The target is an XF1762 family protein from Micrococcales.

Target sequence: MSTTTGERVRLERAPIGLRDANAWVDRIHRHHGPTRGHKFSTSVIDDQGAVRGVGIAGRPVSRHLQAQGYIEVTRVATDGTPNACSMLYGGLRAAAITLGYKPWQVVTYTLASETGASLRAAGWVLDSTSAGGSWDRADRPRADEHPLEPKLRWIAGPRPTL

Starting binder: MKDVIIALGKNRLAWIRENDDGKYVATAAPVGESDDDEPKEVTIYVDEVDSLDEVKEKLEAKLKENGVPYDQDALNNLSKDYAEGGFVPFKV

Predicted structure:
Amino acid sequence: MSTTTGERVRLERAPIGLRDANAWVDRIHRHHGPTRGHKFSTSVIDDQGAVRGVGIAGRPVSRHLQAQGYIEVTRVATDGTPNACSMLYGGLRAAAITLGYKPWQVVTYTLASETGASLRAAGWVLDSTSAGGSWDRADRPRADEHPLEPKLRWIAGPRPTL
Amino acid sequence: MKDVIIALGKNRLAWIRENDDGKYVATAAPVGESDDDEPKEVTIYVDEVDSLDEVKEKLEAKLKENGVPYDQDALNNLSKDYAEGGFVPFKV
């Protein structure tokens, strides 16, 4: 199956500094500030050298996961170029494992309405726990948060059983 | 996949790839570890060299020139790890 329809866009992963990644994300998503505890970032570029997406990994939002040594992919932003998301998730997974994280210590979240096709293509799996959902809307007045959509937690590889 | 990521210690990742001309390009980028986001170290670039041995030599020279600590075993295993398409975990 072809990865493109019509014009082909050949993508490569490339390093990007955290400052430049945050600046690129800010141009795309003006309502989201940088997360604390940045670790690393990567980008995808096309054959003309233009950035088509970036991904950022850092300290987990969850204090429990942070205490257990997890890393979280906190931002993946693209301009919609096909395959950019899957390549970013693959690169972020590889970089985290290279830094010594176990695959199940590498987490990210999607809205339940999202298919997760890019994550599956990059070797991520749904975490069988549902702890990463948006359940906090149900029992506390956190009305200053964004809309209450359920979230799914993904990990960069299956947890060991036993 | 043409790019390979290798840890050069706990504070630096190296991205290494072969371009369409069969030359190698590498970037060794720092890894942040704190909420205070002062840049700690330079990003090191190796542009279009003919072999992975040359990548290793130039990366090491530039890391030394800039006083950047690095994992020498990771550099010594660079060609093997690149050929395997995997990443080299660093030891904590």
């Amino acid at each position: 199956m072809s990865t493109t329809t019509g014009e082909r866009v050949r993508l490569e992963r490339a390093p990007i500094g955290l400052r430049d990644a945050n600046a690129w994300v800010d141009r795309i998503h003006r309502h989201h500030g940088p997360t604390r505890g940045h670790k690393f970032s990567t980008s995808v570029i096309d054959d003309q050298g233009a950035v088509r997406g970036v991904g950022i990994a850092g300290r987990p939002v969850s204090r429990h996961l942070q205490a257990q040594g997890y890393i979280e992919v906190t931002r993946v932003a693209t301009d919609g170029t096909p395959n950019a998301c899957s390549m970013l998730y693959g690169g972020l997974r590889a970089a985290a494992i290279t830094l010594g994280y176990k695959p199940w210590q590498v987490v990210t979240y999607t809205l339940a309405s999202e298919t997760g096709a890019s994550l599956r293509a990059a070797g991520w799996v749904l975490d069988s726990t549902s702890a990463g959902g948006s359940w906090d809307r149900a029992d506390r007045p956190r009305a200053d948060e964004h809309p209450l959509e359920p979230k799914l937690r993904w990990i960069a590889g299956p947890r060991p059983t036993l | 996949m043409k790019d390979v990521i290798i840890a050069l210690g706990k504070n630096r990742l190296a991205w290494i790839r072969e371009n369409d001309d069969g030359k190698y390009v590498a970037t060794a980028a720092p890894v942040g570890e704190s909420d205070d986001d002062e840049p700690k170290e330079v990003t090191i670039y190796v542009d279009e060299v003919d072999s992975l041995d040359e990548v290793k030599e130039k990366l090491e020279a530039k890391l030394k020139e800039n006083g950047v600590p690095y994992d020498q075993d990771a550099l010594n295993n660079l060609s093997k790890d690149y050929a395997e398409g995997g990443f080299v975990p660093f030891k904590v």

All structures and binding effects here are computed from modelled interfaces, not measured.

## Round 1: G32→E

The binder's loop residue G32 forms a backbone-to-backbone hydrogen bond with target K39. What does G32→E do?

Prediction: The change is tolerated but not adopted. The bond persists, probably because it needs no side chain, and binder M1 now touches target E12.

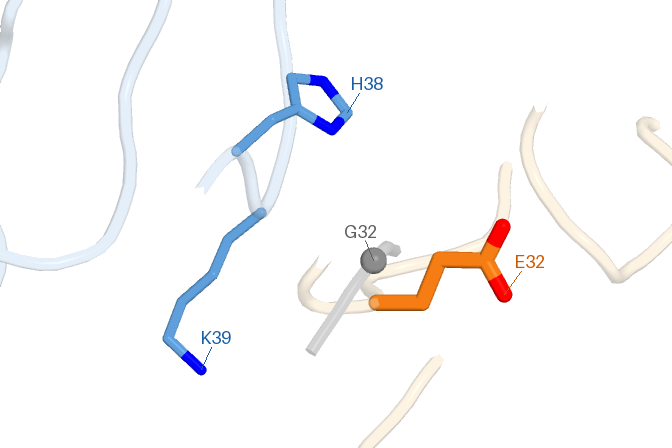
G32→E near target H38 and K39, with the old side chain gray, the new one orange and target residues blue. Throughout, dashed lines are the polar contacts of just the one model drawn; the discussion ignores those that don't recur across predictions.

## Round 2: W15→I + N77→D + F87→W

W15, on the binder's second strand, rests against target P15 and A95. In the binder's second helix, N77 has no lasting contact and F87 grazes target A94 and T98. What if all three change?

Prediction: The variant is a poorer predicted binder. It has no reliable modelled pose, so contacts cannot explain the loss, and no single change can be blamed.

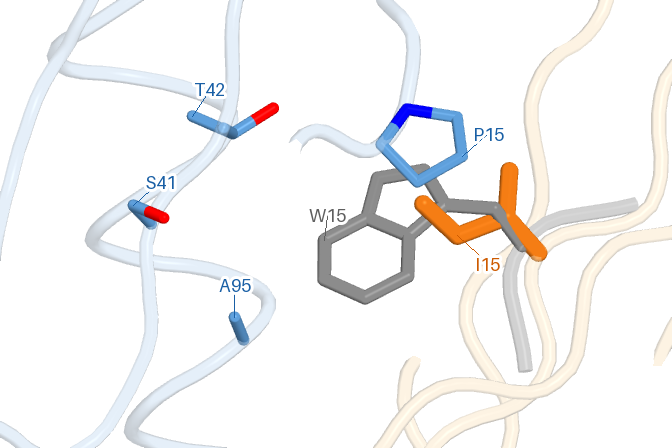
W15→I, overlaid on the earlier design's pose, near target P15, S41, T42 and A95.

## Round 3: M1→R

The binder's first residue makes no consistent target contact. Does M1→R matter?

Prediction: Modelled binding is essentially unchanged, and the incumbent stays. Arginine finds no steady partner either, which likely leaves its charge unused.

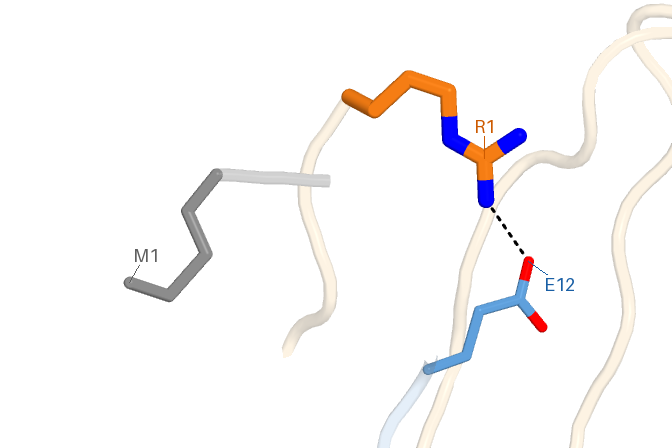
M1→R near target E12, with the old binder overlaid on the new pose.

## Round 4: G32→H + E41→D + F87→M

Binder G32 bonds to the backbone of target K39, binder loop residue E41 has no regular partner, and binder F87 skims target A94 and T98. How does this trio of changes fare?

Prediction: This is a predicted gain, and all three changes enter the incumbent. H32 keeps the backbone bond and lies against target H38, M87 meets target A94 and I97, and D41 brushes target G17. Binder A7 gains a backbone hydrogen bond to target T98, while binder I5 trades target A94 and T98 for G91. Added packing may explain the gain, but the credit cannot be divided.

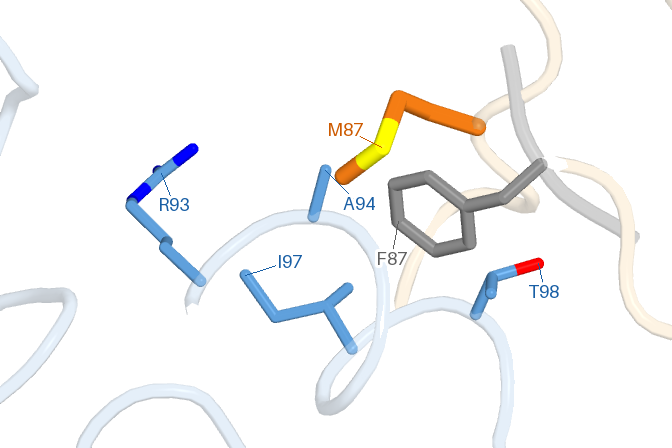
F87→M beside target R93, A94, I97 and T98.

## Round 5: W15→V

The incumbent's W15 contacts target R13, P15 and T42. What happens with valine there?

Prediction: A predicted loss follows. V15 reaches target A14 and P15 but neither R13 nor T42, and binder A7 loses its hold on target T98. Valine seems too short to span this patch.

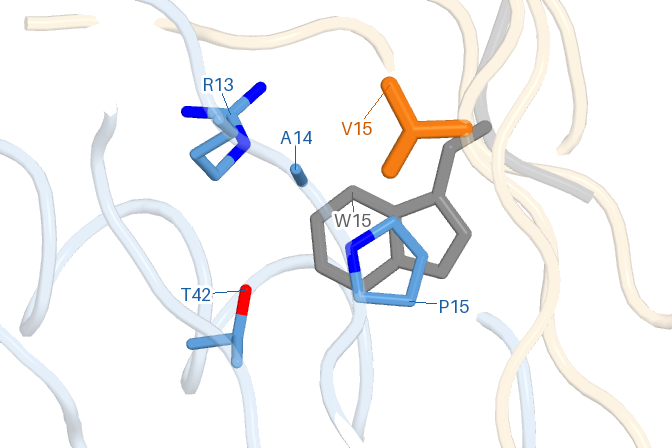
W15→V among target R13, A14, P15 and T42.

## Round 6: V31→F

Binder V31, in a loop, sits against target K39 and L99. How is an aromatic ring received?

Prediction: V31→F is predicted to be severely damaging, and the binder can no longer be placed with confidence. The space beside the lysine's hydrocarbon stem and the leucine may be too tight for a ring.

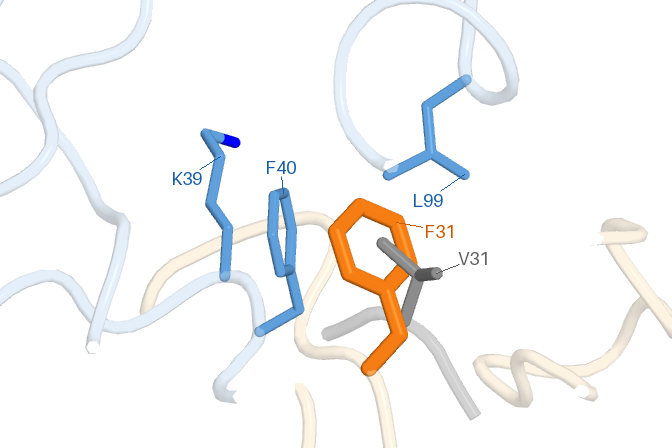
V31→F beside target K39, F40 and L99.

## Round 7: I5→F

I5, on the binder's first strand, touches the target's helical G91 and A95. What comes of I5→F?

Prediction: It is tolerated, and isoleucine stays. F5 covers target A94, A95 and T98, while binder A7 loses its bond to T98 and binder L13 exchanges target F40 for T98. The contacts gained and lost plausibly cancel.

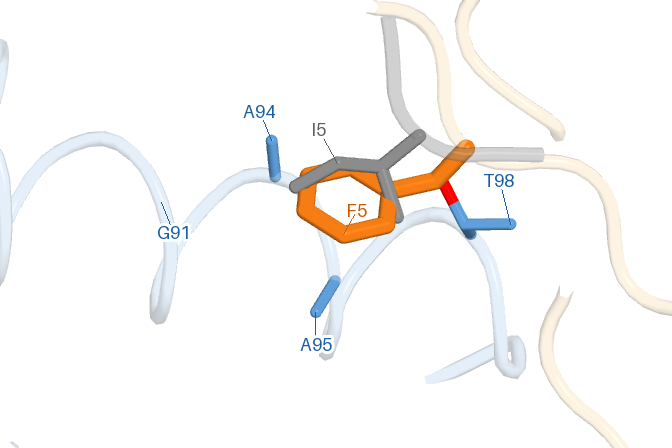
I5→F against target G91, A94, A95 and T98.

## Round 8: W15→F

Binder W15 still lies across target R13, P15 and T42. What if one ring replaces its two?

Prediction: The predicted gain is large, and W15→F is carried forward. F15 keeps all three partners and adds target A14. Binder D3 gains a hydrogen bond to the backbone of target R13, though binder D35 loses one to target G37. Phenylalanine probably offers a breadth that valine and isoleucine lack, while fitting more closely than tryptophan.

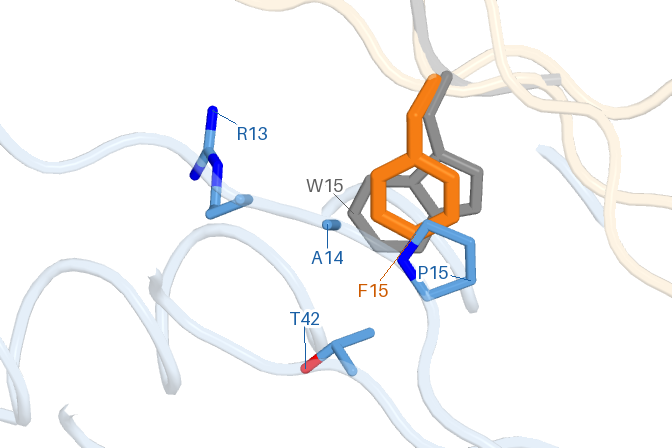
W15→F among target R13, A14, P15 and T42.

## Round 9: E33→L

The binder's loop residue E33 only grazes target K39. What follows when it becomes hydrophobic?

Prediction: E33→L gives a poorer predicted binder. L33 meets target L99 and bonds through its backbone to target K39, but the pose shifts, and binder D3 loses both packing and a hydrogen bond with target R13. The local additions apparently cost more than they supply.

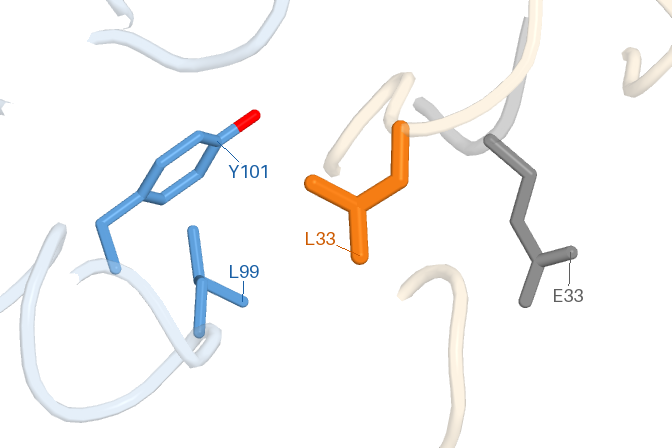
E33→L near target L99 and Y101.

## Round 10: E18→K + D20→E + T43→V

Binder loop residue D20 forms a salt bridge with target R10. Binder E18, in a strand, and T43, in a loop, lack steady target partners. Where do these changes lead?

Prediction: Together they are predicted to be damaging. E20 keeps the salt bridge and binder D35 regains its bond to target G37, so the contacts do not explain the loss.

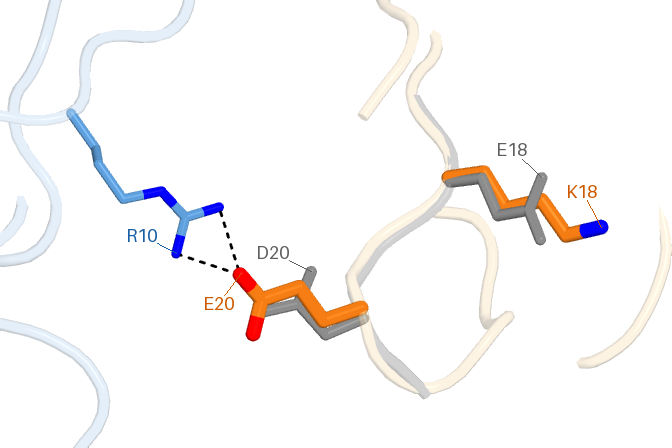
D20→E and E18→K, shown with target R10.

## Round 11: D3→E

Binder loop residue D3 holds target R13 by a salt bridge, by packing and by a hydrogen bond to its backbone. Does one extra methylene matter?

Prediction: The result is a large predicted loss. E3 keeps only the salt bridge, and the binder shifts, its I5 leaving target G91 and A95 and its A7 losing the bond to target T98. Glutamate is likely too long to make all three R13 interactions at once.

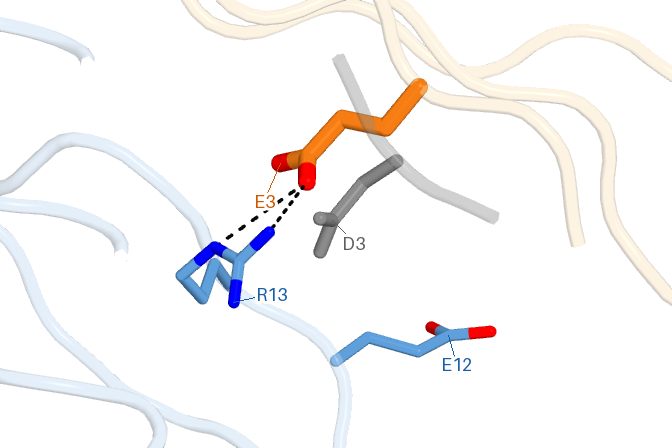
D3→E beside target E12 and R13.

## Round 12: Y70→F

Binder Y70 lies in a loop without steady target contact. What does removing its hydroxyl do?

Prediction: Expected binding holds level, and the incumbent stands. F70 also stays off the target, so the hydroxyl presumably contributes little to the interface.

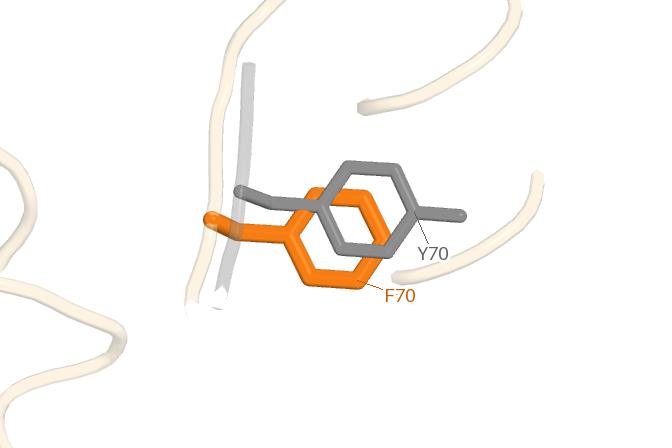
Y70→F, with no target residue near enough to draw.

## Round 13: D20→E

Binder D20 pairs with target R10. How does D20→E fare alone?

Prediction: It is predicted to be tolerated, and is not kept. The salt bridge survives, although binder D3 packs less against target R13. This loop seems to accept either acid, which points to the other changes, or the combination, behind round 10's loss.

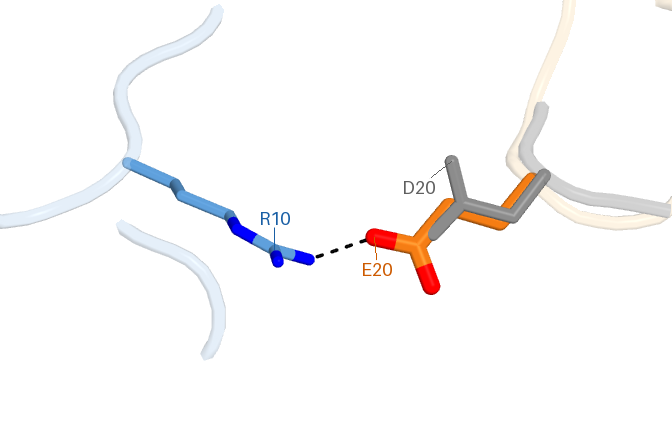
D20→E beside target R10.

## Round 14: D3→E + I16→V + M87→H

Binder D3 grips target R13 in three ways, whereas the binder's strand residue I16 and, by now, M87 make no lasting contact. What is the joint effect?

Prediction: This variant is a far poorer predicted binder. V16 and H87 find no partners, E3 retains just the salt bridge, and the pose moves. The resemblance to round 11 suggests that D3→E is enough to account for the loss.

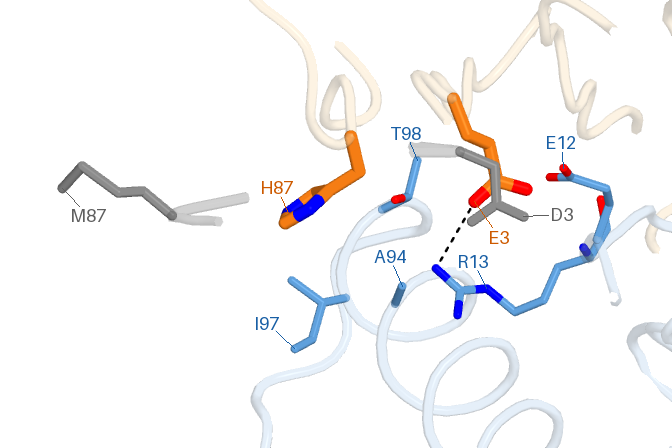
D3→E and M87→H with target E12, R13, A94, I97 and T98.

## Round 15: D3→S

Binder D3 engages both the charge and the backbone of target R13. What about a short, neutral serine?

Prediction: D3→S brings a large predicted loss. S3 keeps the bond to the backbone but neither the salt bridge nor the packing, and a new backbone bond from binder E33 to target K39 does not compensate. Position 3 appears to need both aspartate's charge and its length.

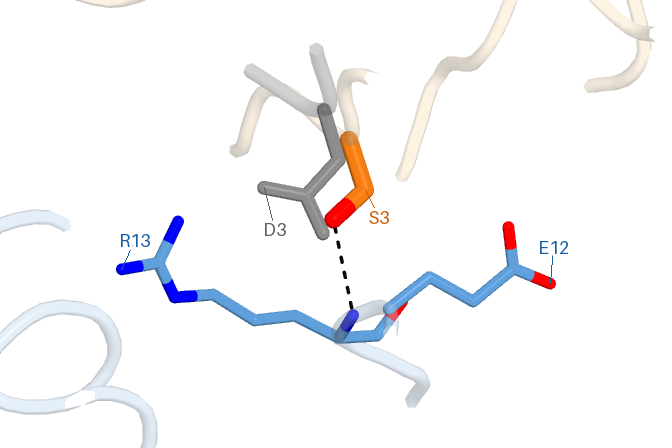
D3→S beside target E12 and R13.

## Round 16: P39→K + T43→V + S79→A

None of the binder's P39 and T43, in loops, or its helical S79 consistently touches the target. Does changing them register?

Prediction: The set is tolerated, leaving the incumbent in place. The new residues also lack target partners, the likely reason that little changes.

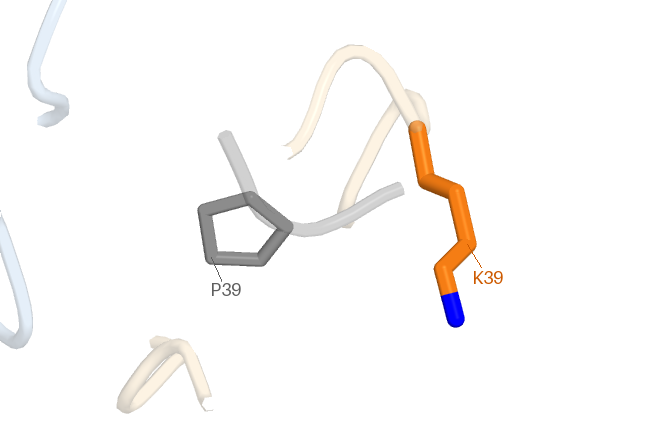
Binder P39→K, with the old binder overlaid on the new pose and no target residue close enough to show.

## Round 17: V31→K

Binder V31 nestles among target K39, F40 and L99. How does lysine do there?

Prediction: Modelled binding falls sharply, and no dependable pose emerges. A long, positive side chain probably suits neither the hydrophobic patch nor target K39's charge. Together with V31→F, this suggests a site for something small and nonpolar.

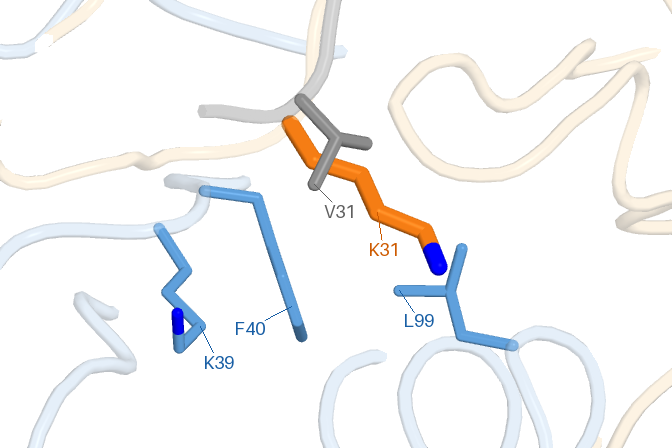
V31→K, overlaid on the earlier design's pose, near target K39, F40 and L99.

## The final design and what the target wants

The best design is the incumbent from round 8. It carries W15→F + G32→H + E41→D + F87→M and is a far better predicted binder than the start.

Final binder: MKDVIIALGKNRLAFIRENDDGKYVATAAPVHESDDDEPKDVTIYVDEVDSLDEVKEKLEAKLKENGVPYDQDALNNLSKDYAEGGMVPFKV

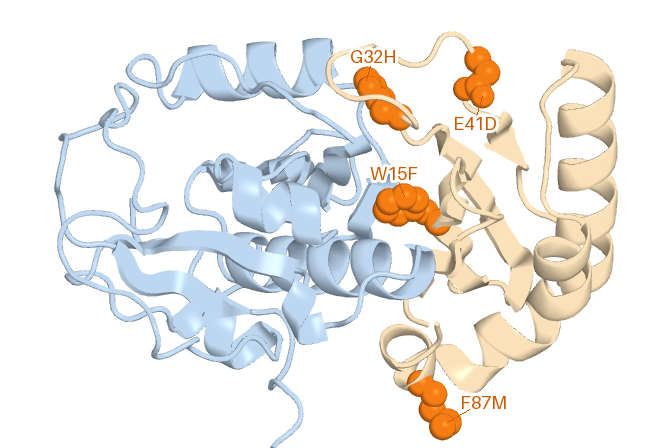
The whole final complex, with the target pale blue, the binder pale orange and side chains that differ from the start as orange spheres.

The predictions favor three binder residues most clearly: aspartate at 3 to hold target R13, phenylalanine at 15 to span target R13, A14, P15 and T42, and compact valine at 31 against target K39, F40 and L99.

Around these, the binder's nonpolar I5, A7 and L13 cover the target helix from G91 to L99, with phenylalanine also tolerated at 5. Binder H32 hydrogen-bonds to target H38 and the K39 backbone, though its own benefit is never isolated. Salt bridges join binder R17, D20 and D35 to target E12, R10 and R59, respectively, and either acid serves at 20.

The predictions disfavor a longer or neutral residue at binder position 3, a small aliphatic one at 15, bulk or positive charge at 31, and leucine at 33. Changes made only at positions away from the interface bring no predicted gain.